Scientist: The target is a PAAR domain-containing protein from Enterobacteriaceae, or possibly one domain of it. Its sequence is: MMRKILCAGDVPKTGGQVLPPSAATCLIGNRQAALIGGQAFCAACGQTGIIIKAGGPYRPRYPGGEGALEFDVLQCGCQPLPKLLVVTHNQAKVEDQNQGITD

The binder is an antibody Fv, numbered sequentially along each chain, and starts as: VH: QVQLQQSGPEDVKPGASVKISCKASGYSETDNYVSANWVKQSPGKGLEWLAHIFNDGPPKYNPSLKSRATLTVDKSSSTVYLELRSLTSEDSSVYYCARPNFRLLTNAMVYWGQGTTVTVSS VL: DIVMTQTPSSLPVSLGDQASISCRSSQSLLGSDGNYALEWYLQKPGQSPKLLIYKASNRLSGVPDRFSGSGSGTDFTLKISRVEAEDLGIYYCFQSRQYPRTFGAGTKLELK

Co-folded model of the target and the binder:
Amino acid sequence: MMRKILCAGDVPKTGGQVLPPSAATCLIGNRQAALIGGQAFCAACGQTGIIIKAGGPYRPRYPGGEGALEFDVLQCGCQPLPKLLVVTHNQAKVEDQNQGITD
Amino acid sequence: QVQLQQSGPEDVKPGASVKISCKASGYSETDNYVSANWVKQSPGKGLEWLAHIFNDGPPKYNPSLKSRATLTVDKSSSTVYLELRSLTSEDSSVYYCARPNFRLLTNAMVYWGQGTTVTVSS
Amino acid sequence: DIVMTQTPSSLPVSLGDQASISCRSSQSLLGSDGNYALEWYLQKPGQSPKLLIYKASNRLSGVPDRFSGSGSGTDFTLKISRVEAEDLGIYYCFQSRQYPRTFGAGTKLELK
């Protein structure tokens, strides 16, 4: 599935904000691309949580690690875990399916 | 530099409804969301948190509103609305909107509107 | 509901005095991220409230350094090292750990 690249300033569905990553990524417009393992604040539970993968496993790779995508989830105090939504741009997308995966 | 502008005073009868607006302006490029808390202050009394909303997500309400309130958002105009129904004299108050800055990793209400006075008189 | 108890309700001072305002919550305000969901607001006569302190001890940018917040768990304090005329008004503590979010009853800082 084609999914938008998550960036700093994007938001959890529950409110809050994705933080700039602590390691090097790239810019989408004027915003840093976010990382799996990066942080976001969740306004509903009032806590900073960790970005974890949801959906397809394939991610862009940056010097700082794997990039996060729209609809990845925030591991915070909420149940269910809130989805992360892209609001800072409307264009940069990647495919999330593992190509050539065999079990 | 975010500014919140609220709609003007309301003078209404018991049983009526009012709809108060709160428009945000002066956004930073890093603040791509619409959010508000609503805070009530009755004459000569303290502050009471009423509700908050974030974008078009589900609002959270103080049970003290007894399901008489509805929050809505117009994202295109960066405006949040509070509708209060079935008003009584106990609803006569100043109503503030207030907005967080989530870059501070907190729900703290950083920006405040000027307040909207609602007077319910028989 | 988390009850926020402020003391004193009124605090008469002379300009230049140190002031100390207490806030106690009925439950811990600590989050699993290690932060306290406690804020201090000042409301001057005829004005909207304004934020002074968030996360119990963080001063908002532009707030003078004579204001300091401290405390942990359920017990929190706002201190003003030297009161100025512009500091007069009503101080509120506020918790956002749990819904409904709740204010303390307020502390009026006023001249003797």
């Amino acid at each position: 599935m084609m999914r938008k690249i998550l960036c700093a300033g994007d938001v959890p569905k529950t409110g809050g904000q994705v933080l700039p990553p602590s390691a090097a990524t790239c810019l989408i417009g004027n915003r840093q691309a976010a990382l799996i393992g990066g942080q976001a604040f969740c306004a509903a539970c009032g806590q900073t949580g960790i970005i974890i993968k949801a959906g397809g496993p394939y991610r862009p790779r940056y010097p700082g690690g794997e990039g996060a995508l729209e609809f990845d989830v925030l591991q915070c105090g909420c149940q269910p875990l809130p989805k992360l939504l892209v609001v800072t741009h409307n264009q940069a997308k990647v495919e999330d399916q593992n190509q050539g995966i065999t079990d | 530099q975010v500014q919140l502008q609220q709609s003007g005073p309301e003078d209404v009868k018991p049983g009526a409804s009012v709809k108060i607006s709160c428009k945000a302006s002066g956004y930073s490029e890093t603040d791509n969301y619409v959010s508000a808390n609503w805070v009530k202050q009755s004459p000569g009394k303290g502050l009471e948190w009423l509700a908050h909303i974030f974008n078009d997500g589900p609002p959270k309400y103080n049970p003290s509103l007894k399901s008489r309130a509805t929050l809505t958002v117009d994202k295109s105009s960066s405006t949040v609305y509070l509708e209060l129904r079935s008003l009584t004299s106990e609803d006569s108050s100043v109503y503030y909107c207030a907005r967080p800055n989530f870059r501070l990793l907190t729900n703290a209400m950083v920006y405040w509107g000027q307040g909207t006075t609602v007077t319910v008189s028989s | 509901d988390i009850v926020m108890t402020q003391t004193p309700s009124s605090l008469p001072v002379s300009l230049g005095d140190q002031a100390s305002i207490s806030c106690r919550s009925s439950q811990s305000l600590l989050g699993s991220d290690g932060n306290y969901a406690l804020e201090w607001y000042l409301q001057k006569p005829g004005q909207s409230p304004k934020l002074l302190i968030y996360k119990a001890s963080n001063r908002l940018s532009g707030v003078p350094d004579r204001f300091s917040g401290s405390g942990s768990g359920t017990d929190f304090t706002l201190k003003i090292s030297r009161v100025e005329a512009e500091d007069l008004g009503i101080y509120y503590c506020f918790q956002s750990r749990q819904y409904p979010r709740t204010f303390g009853a307020g502390t009026k800082l006023e001249l003797k």

Where does it sit?

Colleague: Mostly on target loops, including the stretch from V11 to P20, R31, A43 and V87, and on strand residues such as F41 and Q47. Every structure and binding outcome here is computed, not measured.

Scientist: Is the variant with heavy-chain L105T and light-chain D33P a weaker or stronger partner?

Colleague: Stronger, the prediction says, so it becomes the running best. In CDR-H3, the smaller threonine keeps leucine's contacts with target L19 and F41. Light-chain S32 and position 33 lose their hydrogen bonds to target Q47 and T48, while heavy-chain R103 gains a backbone hydrogen bond to target Q17. Neither mutation can take sole credit.

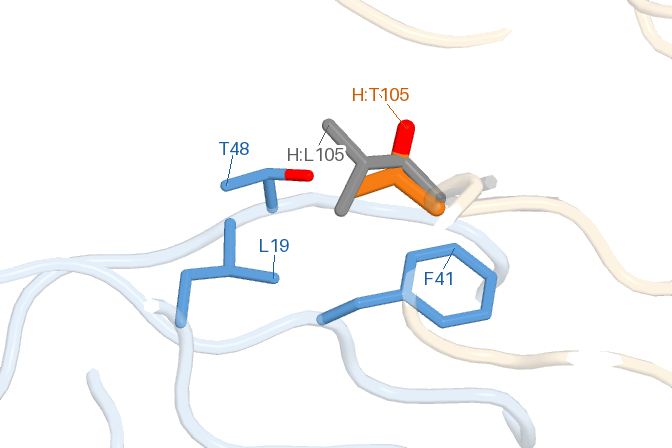
Heavy-chain L105T beside target L19, F41 and T48, with the old side chain gray, the new one orange and target residues blue. In every panel, a dashed line is a polar contact in that particular model; some don't hold up in repeat predictions, and the text doesn't count them.

Scientist: True or false: with heavy-chain R103P and T105L, the binder no longer binds as well as the running best.

Colleague: True, it is predicted to bind far less well. Leucine still meets target L19 and F41. Proline touches target Q17 but loses the backbone hydrogen bond, and it has no amide hydrogen to donate. Either mutation could contribute.

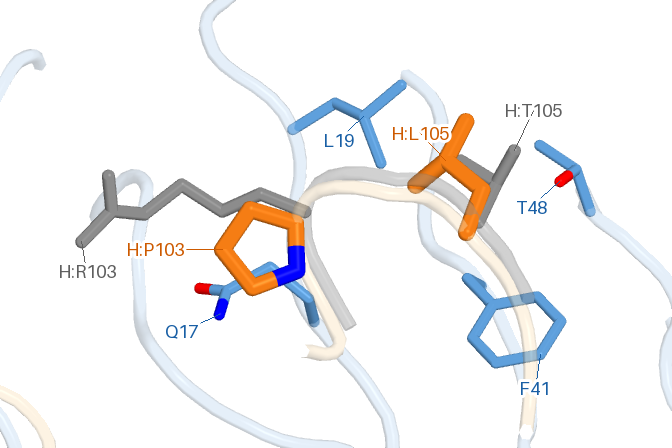
Heavy-chain T105L and R103P with target Q17, L19, F41 and T48.

Scientist: Could heavy-chain R103N weaken the interaction?

Colleague: Yes, a large weakening is predicted. Position 103 loses its hold on target Q17 and the binder settles differently, with heavy-chain F54 leaving target V11 and heavy-chain N32 leaving target V87. This position may help seat the whole interface.

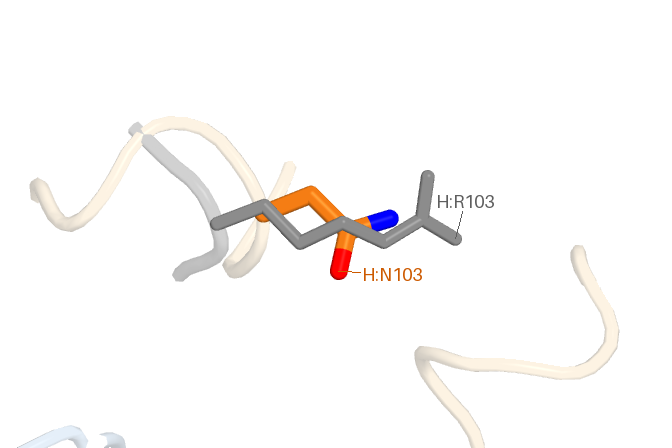
Heavy-chain R103N, with the old binder laid onto the new pose.

Scientist: Do heavy-chain Y33Q and T106Y make a weaker or stronger partner?

Colleague: Much weaker, by prediction. Y33 in CDR-H1 only grazes target V11 and Q17, as T106 does target F41. The variant cannot be placed reliably, so the contacts offer no explanation.

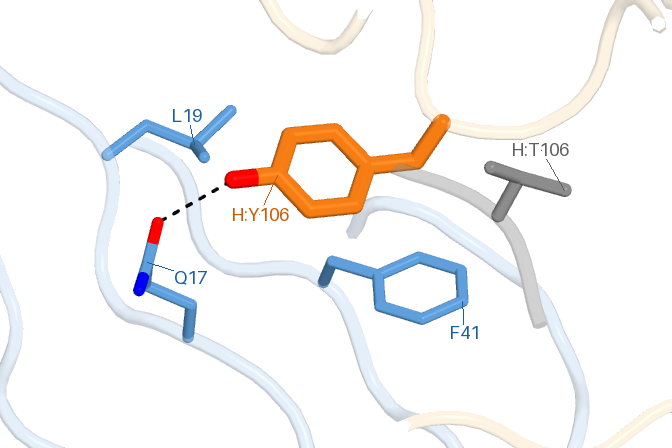
Heavy-chain T106Y with target Q17, L19 and F41.

Scientist: True or false: heavy-chain T105N leaves the binder behind the running best.

Colleague: True, predicted binding falls sharply. Asparagine keeps target L19 but loses F41. A polar amide probably suits this hydrophobic pair less than threonine, with its methyl group.

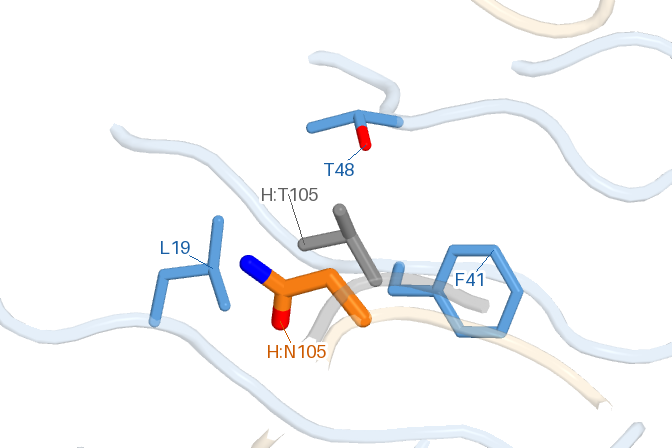
Heavy-chain T105N with target L19, F41 and T48.

Scientist: Could heavy-chain T30D and Y33V weaken the interaction?

Colleague: Yes, they are expected to. Aspartate turns a marginal contact with target R31 into a salt bridge, and valine rests against target V11 and V87. But heavy-chain R103 loses its hydrogen bond to target Q17, which may outweigh those gains.

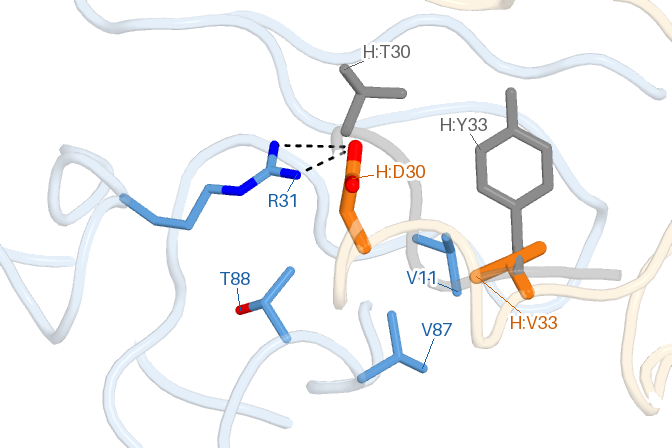
Heavy-chain T30D and Y33V with target V11, R31, V87 and T88, the old binder laid onto the new pose.

Scientist: Is the heavy-chain F54L variant weaker or stronger?

Colleague: Far weaker, as modelled. This CDR-H2 phenylalanine lies against target V11 and G15, whereas leucine meets A43 instead. Glycine leaves the backbone exposed, and a flat ring probably covers it better than a branched side chain.

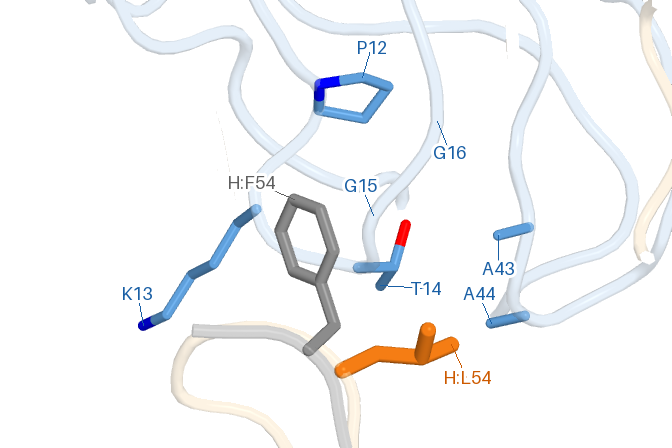
Heavy-chain F54L with target P12 through G16, A43 and A44.

Scientist: True or false: heavy-chain R103G with light-chain S32V binds less well than the running best.

Colleague: True, according to the prediction. In CDR-L1, valine trades serine's contact with target Q47 for Q39, T48, G49 and I50. Glycine hardly reaches target Q17, and the binder moves much as it does with R103N, which suggests position 103 is involved.

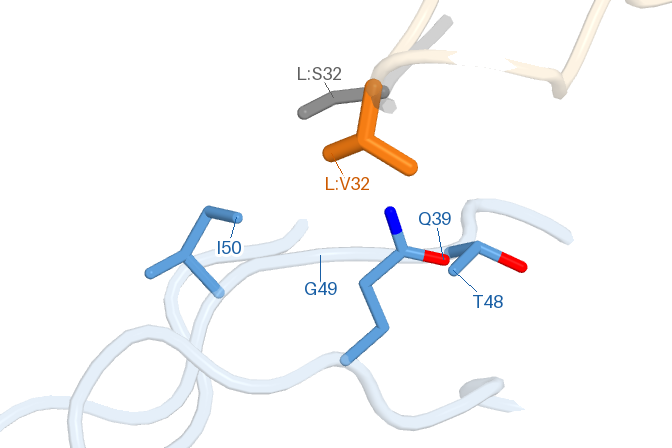
Light-chain S32V with target Q39, T48, G49 and I50, the old binder laid onto the new pose.

Scientist: Could heavy-chain Y33F and F102Y weaken the interaction?

Colleague: Unlikely; they are predicted to strengthen it, and this becomes the running best. Without its hydroxyl, the ring at 33 sits more firmly against hydrophobic target V11. Y102 keeps phenylalanine's contacts with target G16, F41 and A43, and heavy-chain N107 regains a contact with F41. The two mutations' shares cannot be separated.

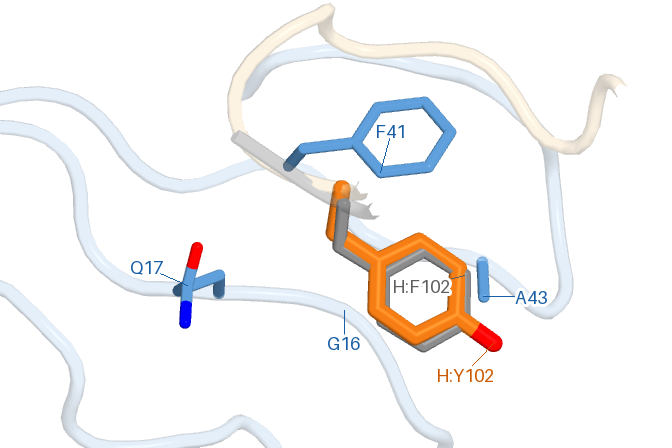
Heavy-chain F102Y with target G16, Q17, F41 and A43.

Scientist: Does heavy-chain Y102N give a weaker or stronger partner?

Colleague: A much weaker one is predicted, with no dependable placement. Asparagine is presumably too small and polar to replace a ring spanning target G16, F41 and A43.

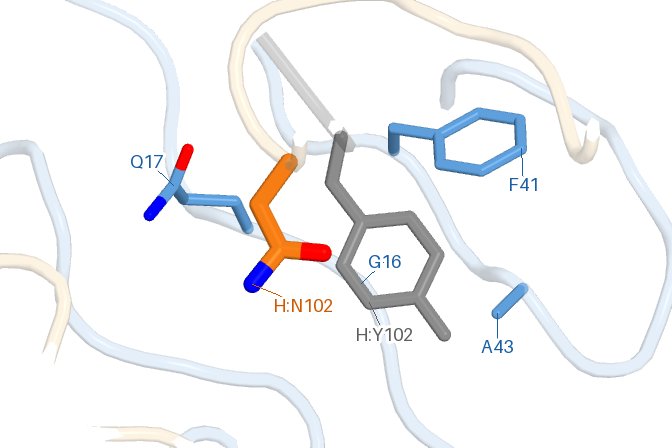
Heavy-chain Y102N with target G16, Q17, F41 and A43, the variant laid onto the earlier design's pose.

Scientist: True or false: heavy-chain R103D and T106Y lower binding relative to the running best.

Colleague: True, the computed loss is large. R103 lies near target R31, a like charge, so aspartate might seem attractive, but the variant has no trustworthy placement. Both variants carrying T106Y end this way, so tyrosine may not fit beside target F41, though it is never tried alone.

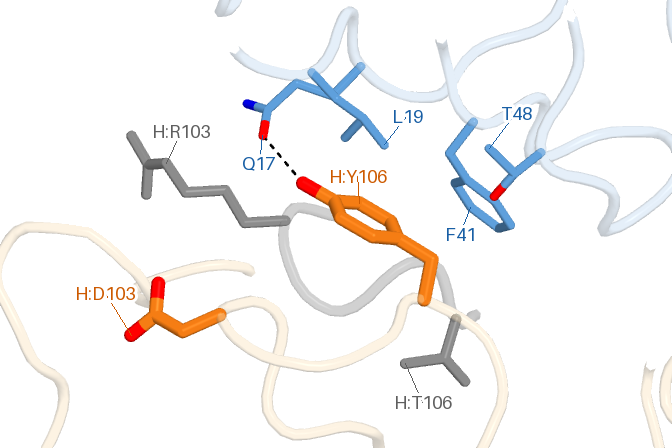
Heavy-chain T106Y and R103D with target Q17, L19, F41 and T48.

Scientist: Could heavy-chain N32V and N107V weaken the interaction?

Colleague: Yes, greatly, in the prediction. V32 keeps target V87 but loses T88. V107 still touches target F41 and A43, but its side chain cannot make asparagine's hydrogen bond to the A43 backbone. Either loss might matter.

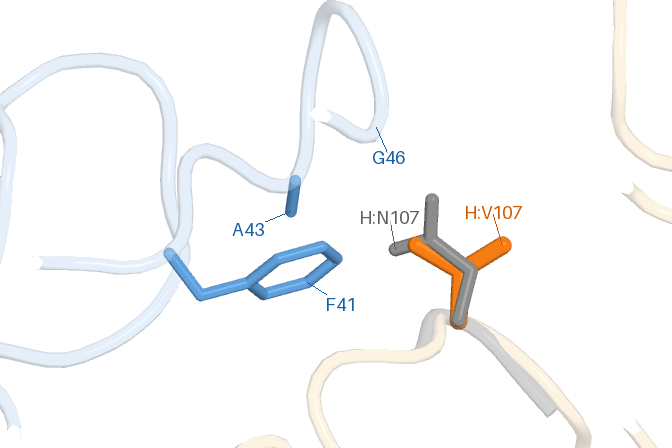
Heavy-chain N107V with target F41, A43 and G46.

Scientist: Is heavy-chain R103F a weaker or stronger partner?

Colleague: Stronger, as computed, making it the running best. The positive charge near target R31 goes, and the ring lies against target G9, Q17, L19 and P20, with a backbone hydrogen bond to Q17. Heavy-chain F33 and Y102 also gain contact with Q17. Since asparagine removes the charge too and fares poorly, the large hydrophobic surface probably matters.

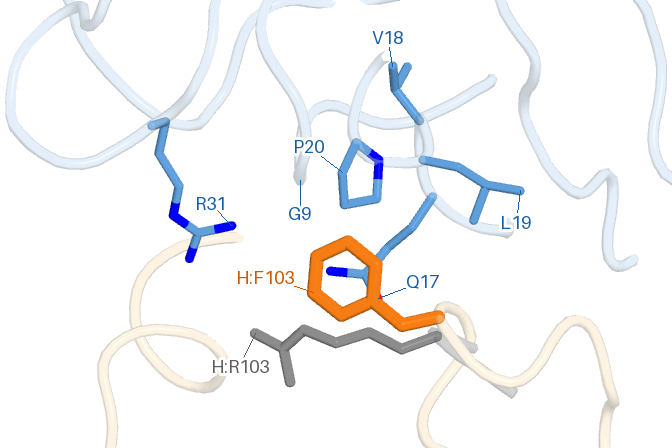
Heavy-chain R103F with target G9, Q17, V18, L19, P20 and R31.

Scientist: True or false: heavy-chain N32V alone makes the binder fall short of the running best.

Colleague: False; it is predicted to bind about as well, and the running best stays. Valine keeps target V87 without T88, and heavy-chain F103 loses its hydrogen bond to target Q17. That tolerance points to N107V as the costly half of the earlier pair, although the background now differs.

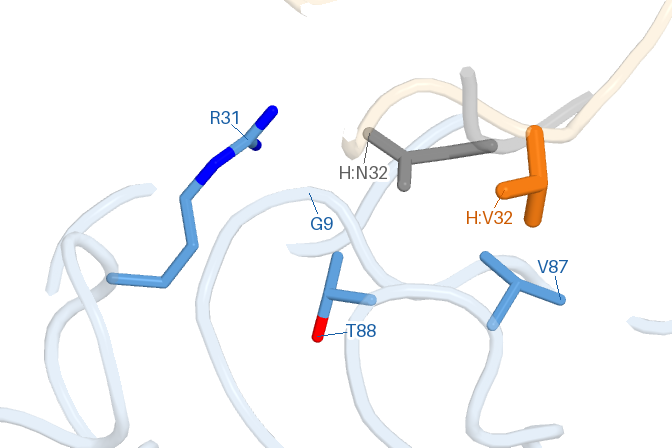
Heavy-chain N32V with target G9, R31, V87 and T88.

Scientist: Could heavy-chain E29D and F33L weaken the interaction?

Colleague: Yes, the expected drop is large. Aspartate forms a salt bridge with target R31, which glutamate only brushes, while leucine keeps target V11 but loses Q17. Again, a bridge to R31 fails to rescue a variant lacking the ring at 33.

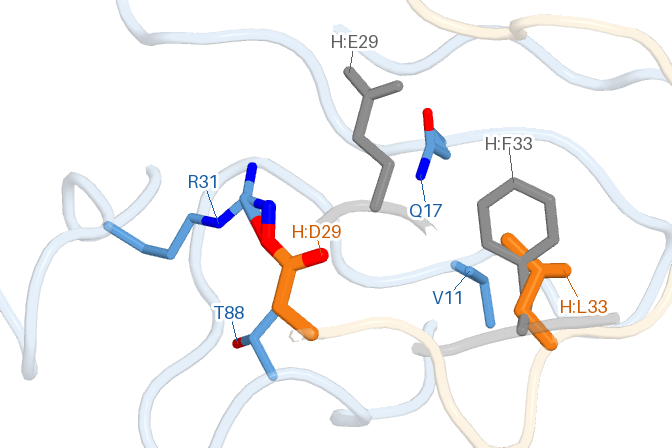
Heavy-chain F33L and E29D with target V11, Q17, R31 and T88.

Scientist: Are heavy-chain T105G and N107Y weaker or stronger together?

Colleague: Far weaker, the prediction indicates. Tyrosine keeps asparagine's contacts and adds a hydrogen bond to the backbone of target G46. Glycine, however, loses target L19 and only skims F41, and heavy-chain F103 loses target P20. Uncovering that hydrophobic patch is a plausible cause, though neither mutation is isolated.

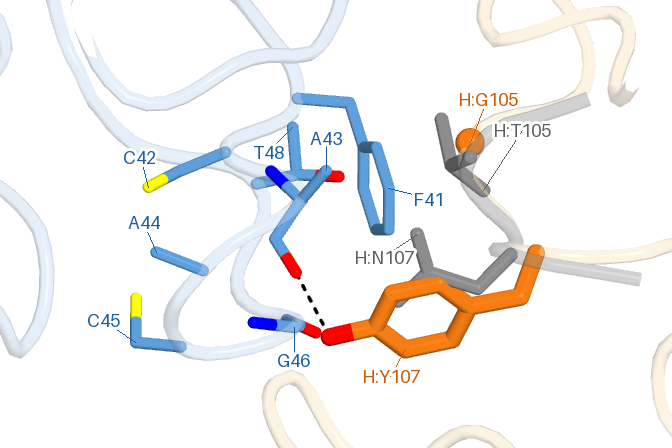
Heavy-chain N107Y and T105G with target F41 through G46 and T48.

Scientist: Which design is best overall?

Colleague: The one carrying heavy-chain Y33F, F102Y, R103F and L105T with light-chain D33P. It is predicted to bind far better than the start, with a confidently modelled interface. Its sequence is: VH: QVQLQQSGPEDVKPGASVKISCKASGYSETDNFVSANWVKQSPGKGLEWLAHIFNDGPPKYNPSLKSRATLTVDKSSSTVYLELRSLTSEDSSVYYCARPNYFLTTNAMVYWGQGTTVTVSS VL: DIVMTQTPSSLPVSLGDQASISCRSSQSLLGSPGNYALEWYLQKPGQSPKLLIYKASNRLSGVPDRFSGSGSGTDFTLKISRVEAEDLGIYYCFQSRQYPRTFGAGTKLELK

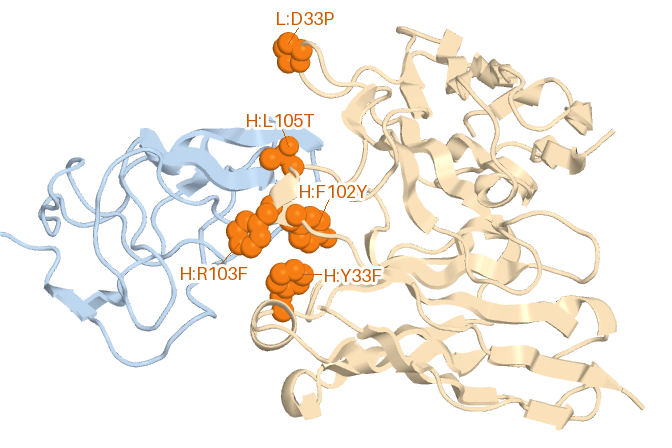
The final complex, with the target pale blue, the binder pale orange and side chains that differ from the start as orange spheres.

Scientist: So what does this target want from a binder?

Colleague: The predictions favor an interface carried by heavy-chain aromatic rings: F33 against target V11 and Q17, F54 over V11 and G15, Y102 across G16, Q17, F41 and A43, and F103 against G9, Q17, L19 and P20. They also favor a compact, partly hydrophobic heavy-chain T105 touching target L19 and F41, and heavy-chain N107 hydrogen-bonding to the target A43 backbone. Heavy-chain position 32 accepts asparagine or valine.

They disfavor replacing those rings with smaller side chains, uncovering target F41 at heavy-chain 105 and, less certainly, tyrosine at heavy-chain 106. Salt bridges to target R31 bring no predicted net gain when paired with loss of the heavy-chain ring at 33.